The target is a winged helix-turn-helix transcriptional regulator from Gilvimarinus, possibly just one domain of it.

Target sequence: MLTDEYRYKILKLLEDNASITQRELAGQLDVSLGWVNACLKQMGDEQLIQAQRSAGQPQYAYQITPCGQRTRRSIAVSVLSTKKSERAALERDISELEAELKQRDTSARGALRANS

Starting minibinder: SEERRRKIRELFEEHPEAVLDNPRLREIVKRLLIRIAGVSDRKAEQIIEVWREDRELLKIYLDINFEEFVEEYERQ

Predicted complex (target, then binder):
């Protein structure tokens, strides 16, 4: 399933390198070529990109449409929002673990003193 | 209508937080998140909760998706 993060990454890679091949996309995203092909087909069907075949080139080049540019910015906001939420949750988890380790050490010291 | 569009744009500019406080408008934002970004219902709810504390991100999102918001509003 094409996630919002992969959708953003594909649009950004196409923007950064208009001549990028499907094989190069697969390598940079660490996914199969077949998966990339399906994703690009889906994104073309959604009118986010247009496949173009340049004269003398055997492979399609992909151009981001105006809709694709707006969608990329919209997805960037949602991905950023998700990342902020994940960071806050991780920070909370780390703080709880640090407090747990300090409390166990303090409790062990207190238990030794209270054992009389 | 043009008057409705003007009122929605004014709402986004002056009181974007009110969009999340109104259940009907909040639902539109959630549907746009699901449709445009392809996120799950739960992830859309998570993002909306982030925007309750980050009004600038909410405003940016609303501005980017103004036309889609108006379309969804009028579809209801």
């Amino acid at each position: 399933m094409l996630t919002d993060e992969y959708r953003y990454k594909i649009l950004k890679l196409l923007e950064d390198n208009a001549s990028i091949t499907q094989r190069e996309l697969a390598g940079q995203l660490d996914v199969s070529l077949g998966w990339v092909n399906a994703c690009l087909k889906q994104m073309g069907d959604e009118q986010l990109i247009q496949a173009q075949r340049s004269a003398g080139q055997p492979q399609y080049a992909y151009q981001i449409t105006p809709c694709g540019q707006r969608t990329r910015r919209s997805i960037a906001v949602s991905v950023l929002s998700t990342k902020k939420s994940e960071r806050a949750a991780l920070e909370r988890d780390i703080s709880e673990l640090e407090a747990e380790l300090k409390q166990r050490d303090t409790s062990a010291r207190g238990a030794l003193r209270a054992n009389s | 209508s043009e008057e409705r569009r003007r009122k929605i744009r004014e709402l986004f500019e002056e009181h974007p937080e009110a969009v999340l406080d109104n259940p009907r408008l909040r639902e539109i934002v959630k549907r746009l998140l699901i449709r445009i970004a392809g996120v799950s219902d739960r992830k859309a709810e998570q993002i909306i909760e982030v925007w309750r504390e980050d009004r600038e991100l909410l405003k940016i999102y609303l501005d980017i998706n103004f036309e889609e918001f108006v379309e969804e509003y009028e579809r209801q």

All structures and binding effects here are model predictions, and experiments might show something different.

## Mutant 1

What happens with A to L at position 37 and E to D at position 68? The mutant scores far below the template, here the starting design, and cannot be placed reliably on the target. The binder's A37, in helix 3, grazes the target's D4, R7, I75 and S78, where leucine may not fit. Its E68, in helix 5, forms a salt bridge with target R70, which the shorter aspartate may struggle to reach.

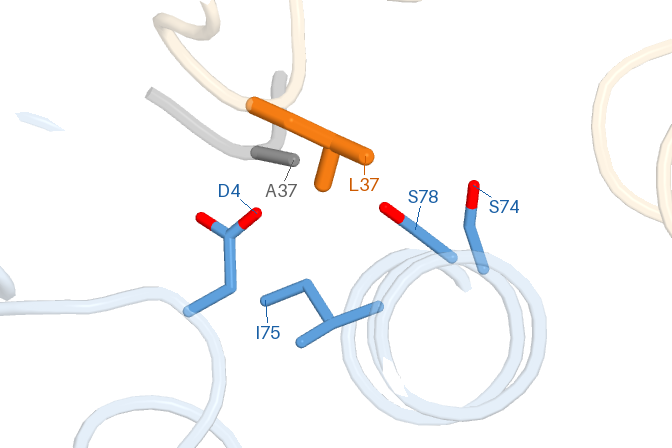
A to L at position 37 near target D4, S74, I75 and S78, with the old side chain gray, the new one orange and target residues blue. In every panel, a dashed line is a polar contact in that particular model; the text counts only contacts that most of the models share.

## Mutant 2

How do K to N at position 43 and V to N at position 50 fare? Computed binding drops sharply. In binder helix 4, N43 gives up lysine's salt bridge with target D4 and its contact with T82. N50 trades valine's packing against target S81 and S85 for a hydrogen bond to S85, apparently too little compensation.

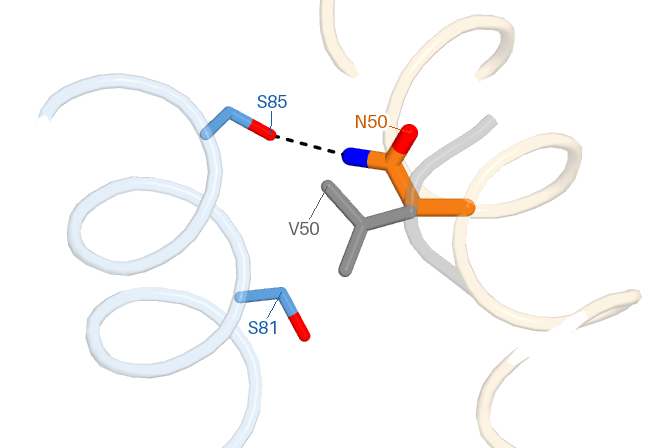
V to N at position 50, with target S81 and S85.

## Mutant 3

What about I to T at position 36 with N to L at position 65? This pair scores far below the template, with no dependable binding arrangement. Threonine shrinks a side chain that brushes target T71, S74 and I75, while leucine cannot make asparagine's hydrogen bond to target S74. Either could be responsible.

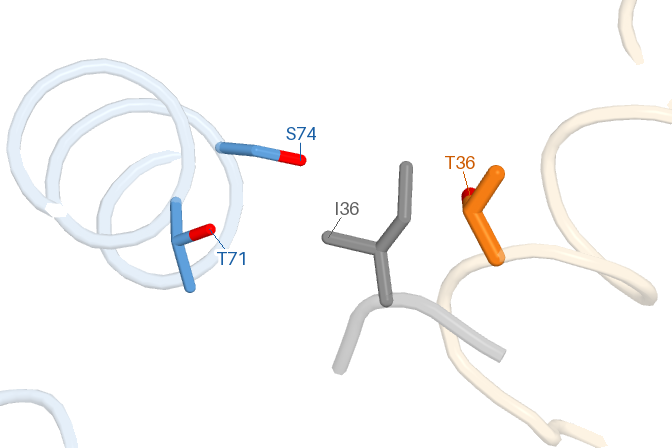
I to T at position 36, with target T71 and S74.

## Mutant 4

What follows from W to H at position 51 and I to S at position 64? Computed binding falls steeply, and the docking becomes uncertain. The binder's W51 rests against target V77 and S81 and hydrogen-bonds to S81, while its I64 lies against target R73 and S74. Both replacements are smaller and more polar, so they probably bury less surface.

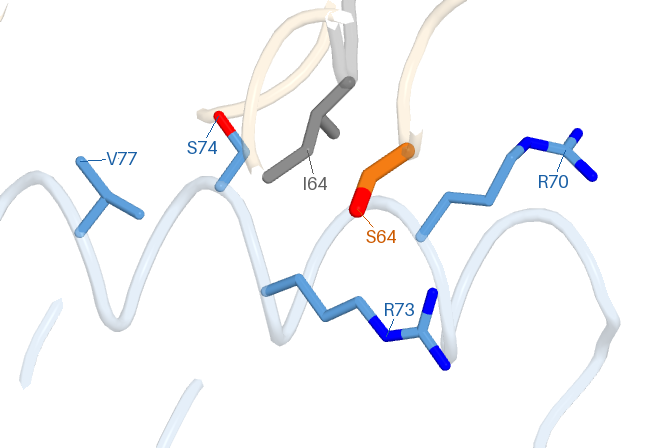
I to S at position 64, with target R70, R73, S74 and V77.

## Mutant 5

How does the binder respond to D to Q at position 54 and L to A at position 57? Computed binding goes up, and this mutant becomes the template. The old pair engages target K84, aspartate through a salt bridge and leucine through packing. Now Q54, in the loop after helix 4, nestles against target S81 and hydrogen-bonds to its side chain and backbone, while A57 only skims V77 and S81.

Elsewhere, binder I36 gains packing with target T71 and binder W51 with target S78, though K43 loses its salt bridge and I47 its contact with target S81. The binder may be settling differently, so the gain belongs to the pair.

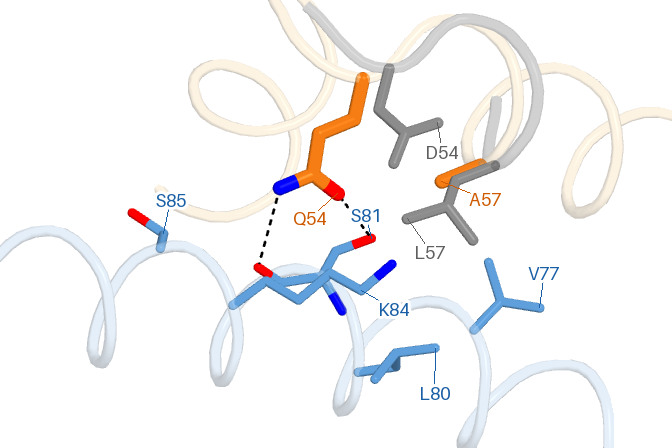
D to Q at position 54 and L to A at position 57, with target V77, L80, S81, K84 and S85.

## Mutant 6

Where do W to F at position 51 and Q to D at position 54 lead? The mutant lands far below the template, without a trustworthy position on the target. Both original residues hydrogen-bond to target S81. Phenylalanine lacks tryptophan's ring NH, and aspartate lacks glutamine's amide and reach, so that serine may lose its partners.

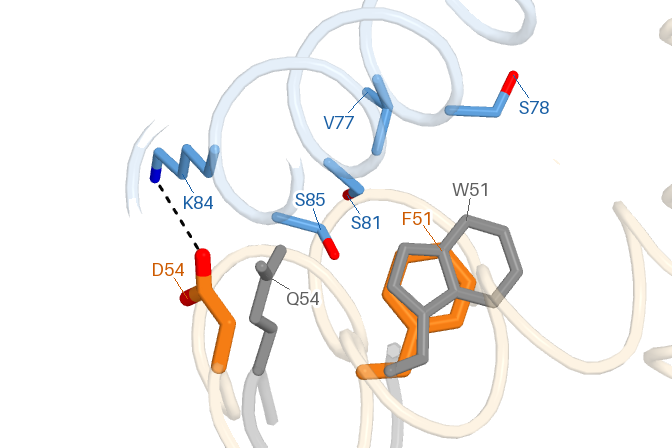
W to F at position 51 and Q to D at position 54, with target V77, S78, S81, K84 and S85.

## Mutant 7

What comes of A to Q at position 37 and I to M at position 64? Computed binding goes down heavily, and the complex is poorly defined. The backbone of the binder's A37 region lies close to the target, with a backbone hydrogen bond linking A37 to target R7, so glutamine may crowd the site. Flexible methionine may also fit target R73 and S74 less snugly than branched isoleucine.

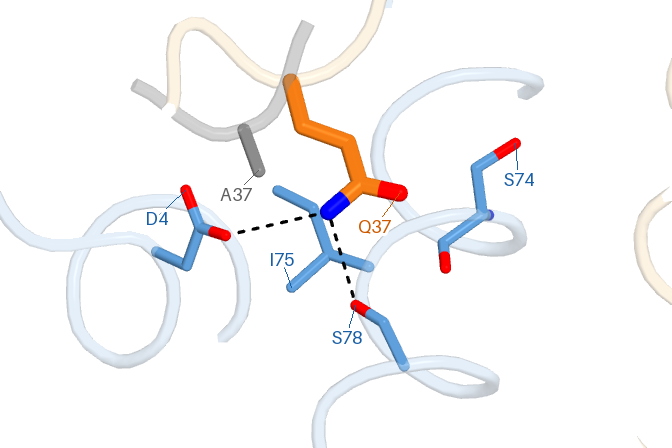
A to Q at position 37, with target D4, S74, I75 and S78.

## Mutant 8

What if glutamate enters twice, as Q to E at position 54 and I to E at position 64? The result scores far below the template and has no reliable docking. Glutamate keeps glutamine's length but cannot donate hydrogen bonds to target S81. At position 64 it replaces hydrophobic packing with a charge, which might suit target R73 but could be costly to bury.

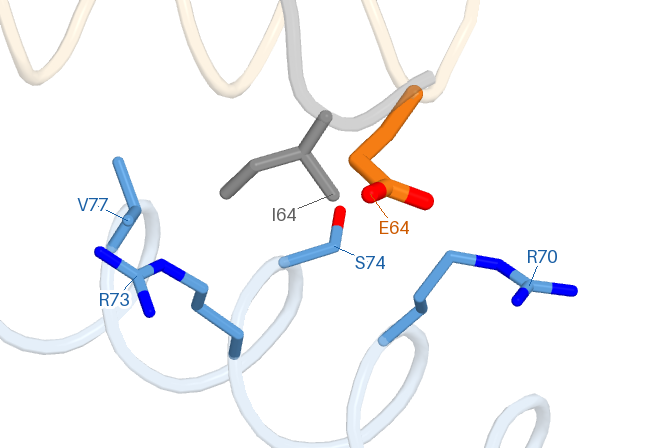
I to E at position 64, with target R70, R73, S74 and V77.

## Mutant 9

What is the effect of V to L at position 50 and Y to W at position 61? The mutant scores above the template and replaces it. Leucine keeps valine's contacts with target S81 and S85 and also reaches T82. In helix 5, tryptophan covers target S74 and V77 as tyrosine does, and adds a hydrogen bond to S74. Both plausibly fill the interface better.

The binder's K43 also regains its salt bridge with target D4, although W51 loses its packing against target S81 and Q54 its bond to that residue's backbone.

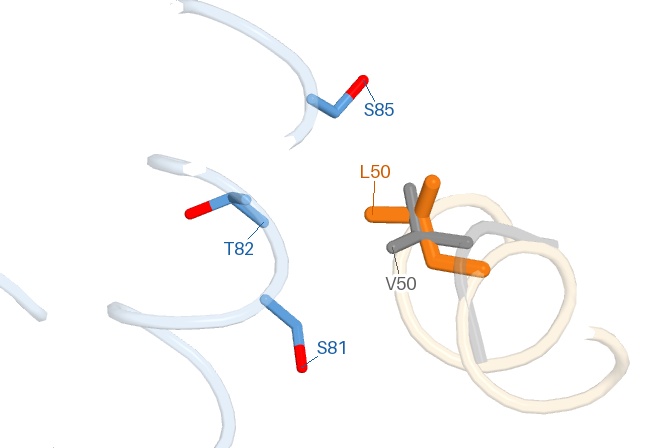
V to L at position 50, with target S81, T82 and S85.

## Mutant 10

How do V to A at position 39 and A to P at position 57 compare? Computed binding goes down. Valine, in a binder loop, leans on target D4, which alanine hardly reaches. Proline skims target V77 and S81 much as alanine does, but may distort helix 5, and nearby Q54 loses its hold on S81. The binder's K43 gains contacts, including a salt bridge with target E5, yet these evidently do not compensate.

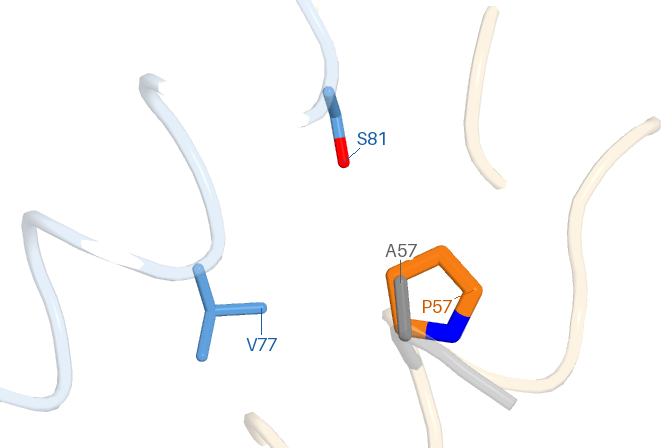
A to P at position 57, with target V77 and S81.

## Mutant 11

What do R to A at position 55 and W to Y at position 61 do? Together they score below the template. Tyrosine still covers target S74 and V77 but lacks the hydrogen bond to S74, and binder Q54 stops packing against target S81. Neither residue at position 55 keeps contact with the target, making tryptophan's removal the likelier cause, though an indirect effect remains possible.

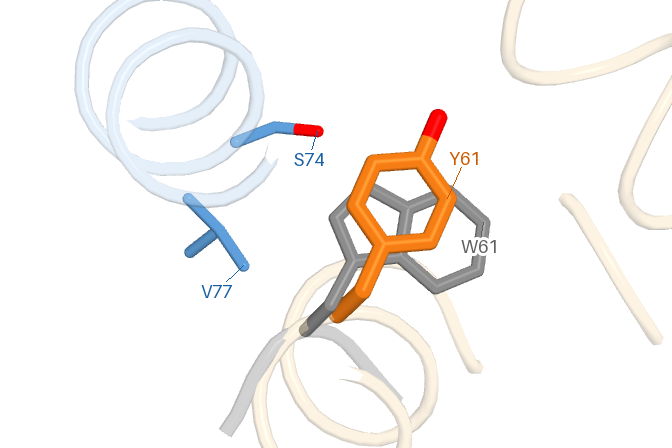
W to Y at position 61, with target S74 and V77.

## Mutant 12

And L to V at position 33 with L to M at position 50? Computed binding declines. Valine loses leucine's faint touch on target S78. Methionine holds target T82 and S85 but not S81, and binder I47 slips off T82. This thinner packing seems to outweigh a restored hydrogen bond from binder Q54 to the backbone of target S81.

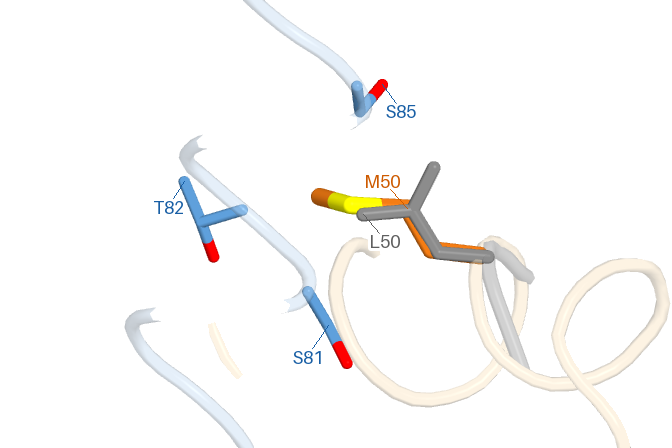
L to M at position 50, with target S81, T82 and S85.

## Mutant 13

How does helix 4 take K to T at position 43 and I to E at position 47? The mutant scores far below the template, and its placement is unresolved. Threonine cannot form lysine's salt bridge with target D4. Glutamate puts a charge where isoleucine sits against target S78 and T82, which offer no countercharge.

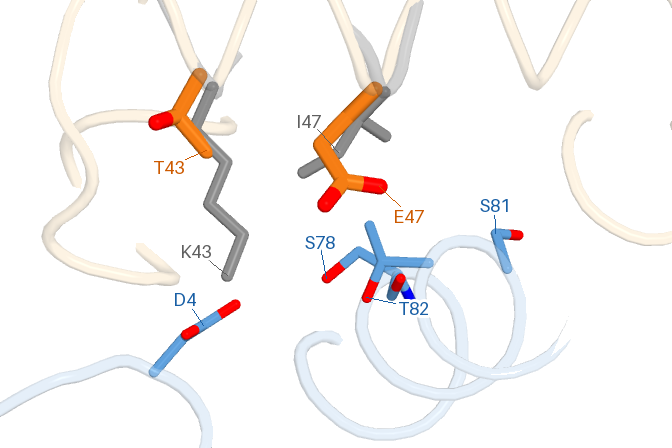
K to T at position 43 and I to E at position 47, laid onto the template's pose, with target D4, S78, S81 and T82.

## Mutant 14

What results from K to M at position 43 and E to K at position 68? Computed binding plunges, leaving no credible arrangement of the chains. The mutations remove salt bridges at opposite ends of the interface: methionine offers target D4 no charge, and lysine may repel target R70.

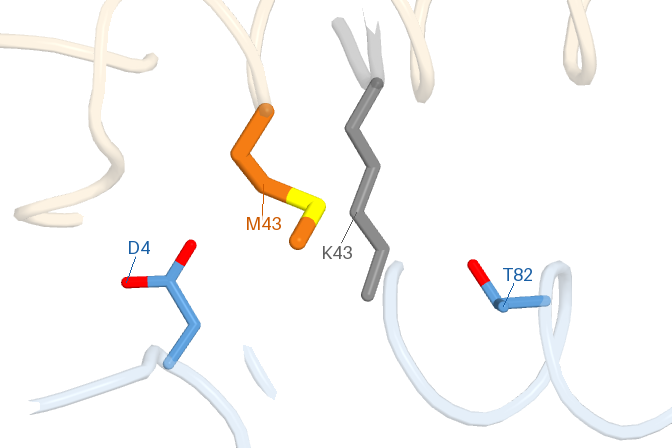
K to M at position 43, with target D4 and T82.

## Mutant 15

Where do A to S at position 37 and Q to N at position 54 leave the design? It scores below the template. Serine, small like alanine, allows a backbone hydrogen bond with target R7. Asparagine keeps glutamine's amide but only brushes target S81, suggesting that it is too short to make the same hydrogen bond.

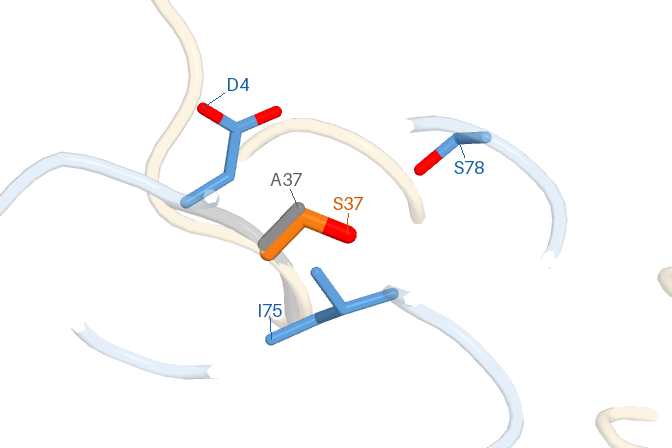
A to S at position 37, with target D4, I75 and S78.

## Mutant 16

What changes with I to K at position 36 and W to Q at position 51? Computed binding goes down a long way, and the binder finds no convincing seat. Lysine brings a charge to where isoleucine meets target T71. Glutamine could still hydrogen-bond to target S81, but has no broad ring to lay against S78.

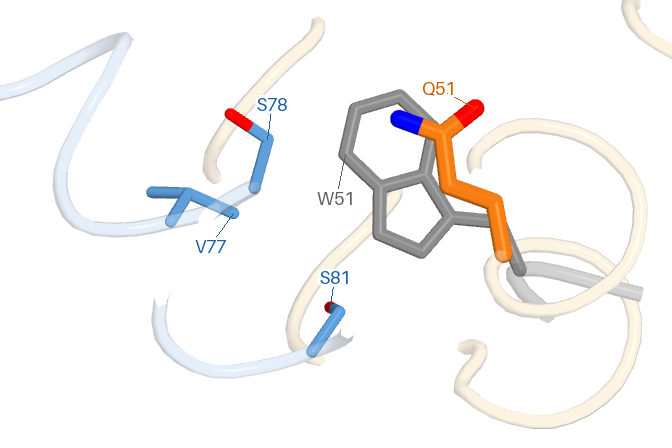
W to Q at position 51, laid onto the template's pose, with target V77, S78 and S81.

## Mutant 17

How do Q to S at position 54 and A to Y at position 57 work out? The pair scores below the template. Tyrosine spreads over target V77, L80 and K84 and hydrogen-bonds to K84, but serine loses glutamine's grip on target S81. As in mutant 5, engaging S81 appears to matter more than engaging K84.

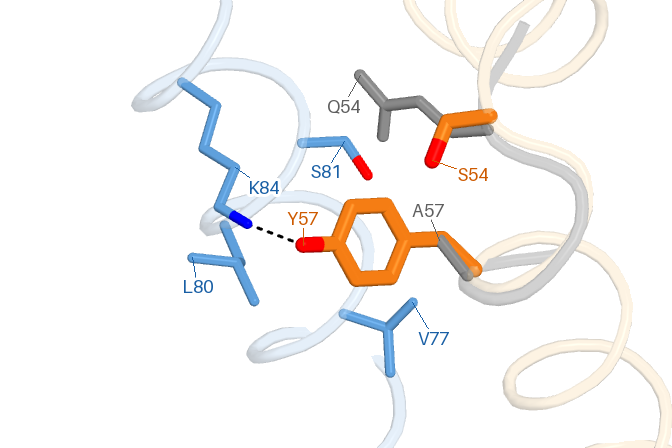
Q to S at position 54 and A to Y at position 57, with target V77, L80, S81 and K84.

## Mutant 18

What happens with L to F at position 50 and E to S at position 68? Computed binding falls. Phenylalanine, like methionine, meets target T82 and S85 but misses S81, and binder I47 again loses T82, which binder K43 now touches. Serine gives up the salt bridge with target R70, so both mutations may contribute.

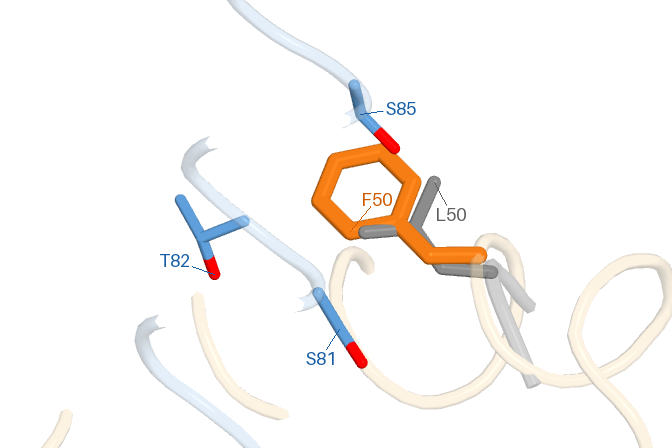
L to F at position 50, with target S81, T82 and S85.

## What the predictions favor

The best design is mutant 9, which also carries the mutations of mutant 5. It scores far above the start and has a confidently predicted interface.

Final sequence: SEERRRKIRELFEEHPEAVLDNPRLREIVKRLLIRIAGVSDRKAEQIIELWREQREALKIWLDINFEEFVEEYERQ

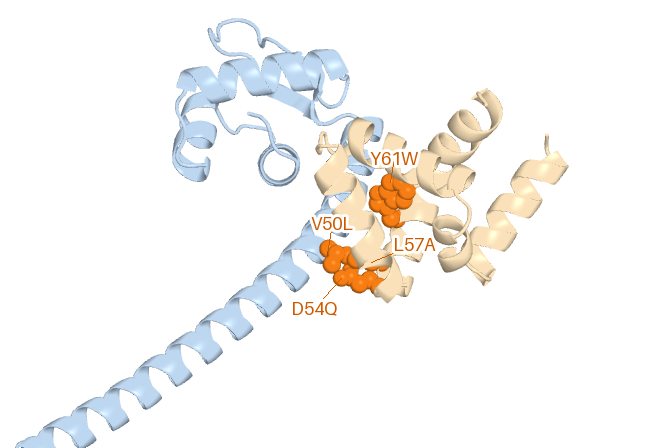
The final complex, with the target pale blue, the binder pale orange and side chains that differ from the start as orange spheres.

Because the mutations come in pairs, preferences at single positions are inferences. The predictions favor a binder that covers the target's serine-rich helical face with well-fitted hydrophobic side chains and hydrogen-bonds to its serines. Around target S78, S81, T82 and S85, that means I47, L50, W51 and Q54 on the binder, with the tryptophan and glutamine bonding to S81. Around target T71, R73, S74 and V77, it means I36, W61, I64 and N65, with the tryptophan and asparagine bonding to S74.

At the edges, the favored binder pairs K43 with target D4, supported by V39, and E68 with target R70. It keeps position 37 small and has alanine at 57.

The changes to avoid, on these predictions, are polar or charged residues at binder positions 36, 47 and 64, bulk at 37, smaller side chains at 51, shorter or acidic ones at 54, and loss of the charges at 43 and 68. Hydrophobicity alone seems insufficient, since methionine and phenylalanine at 50 both lose the contact with target S81 that leucine keeps.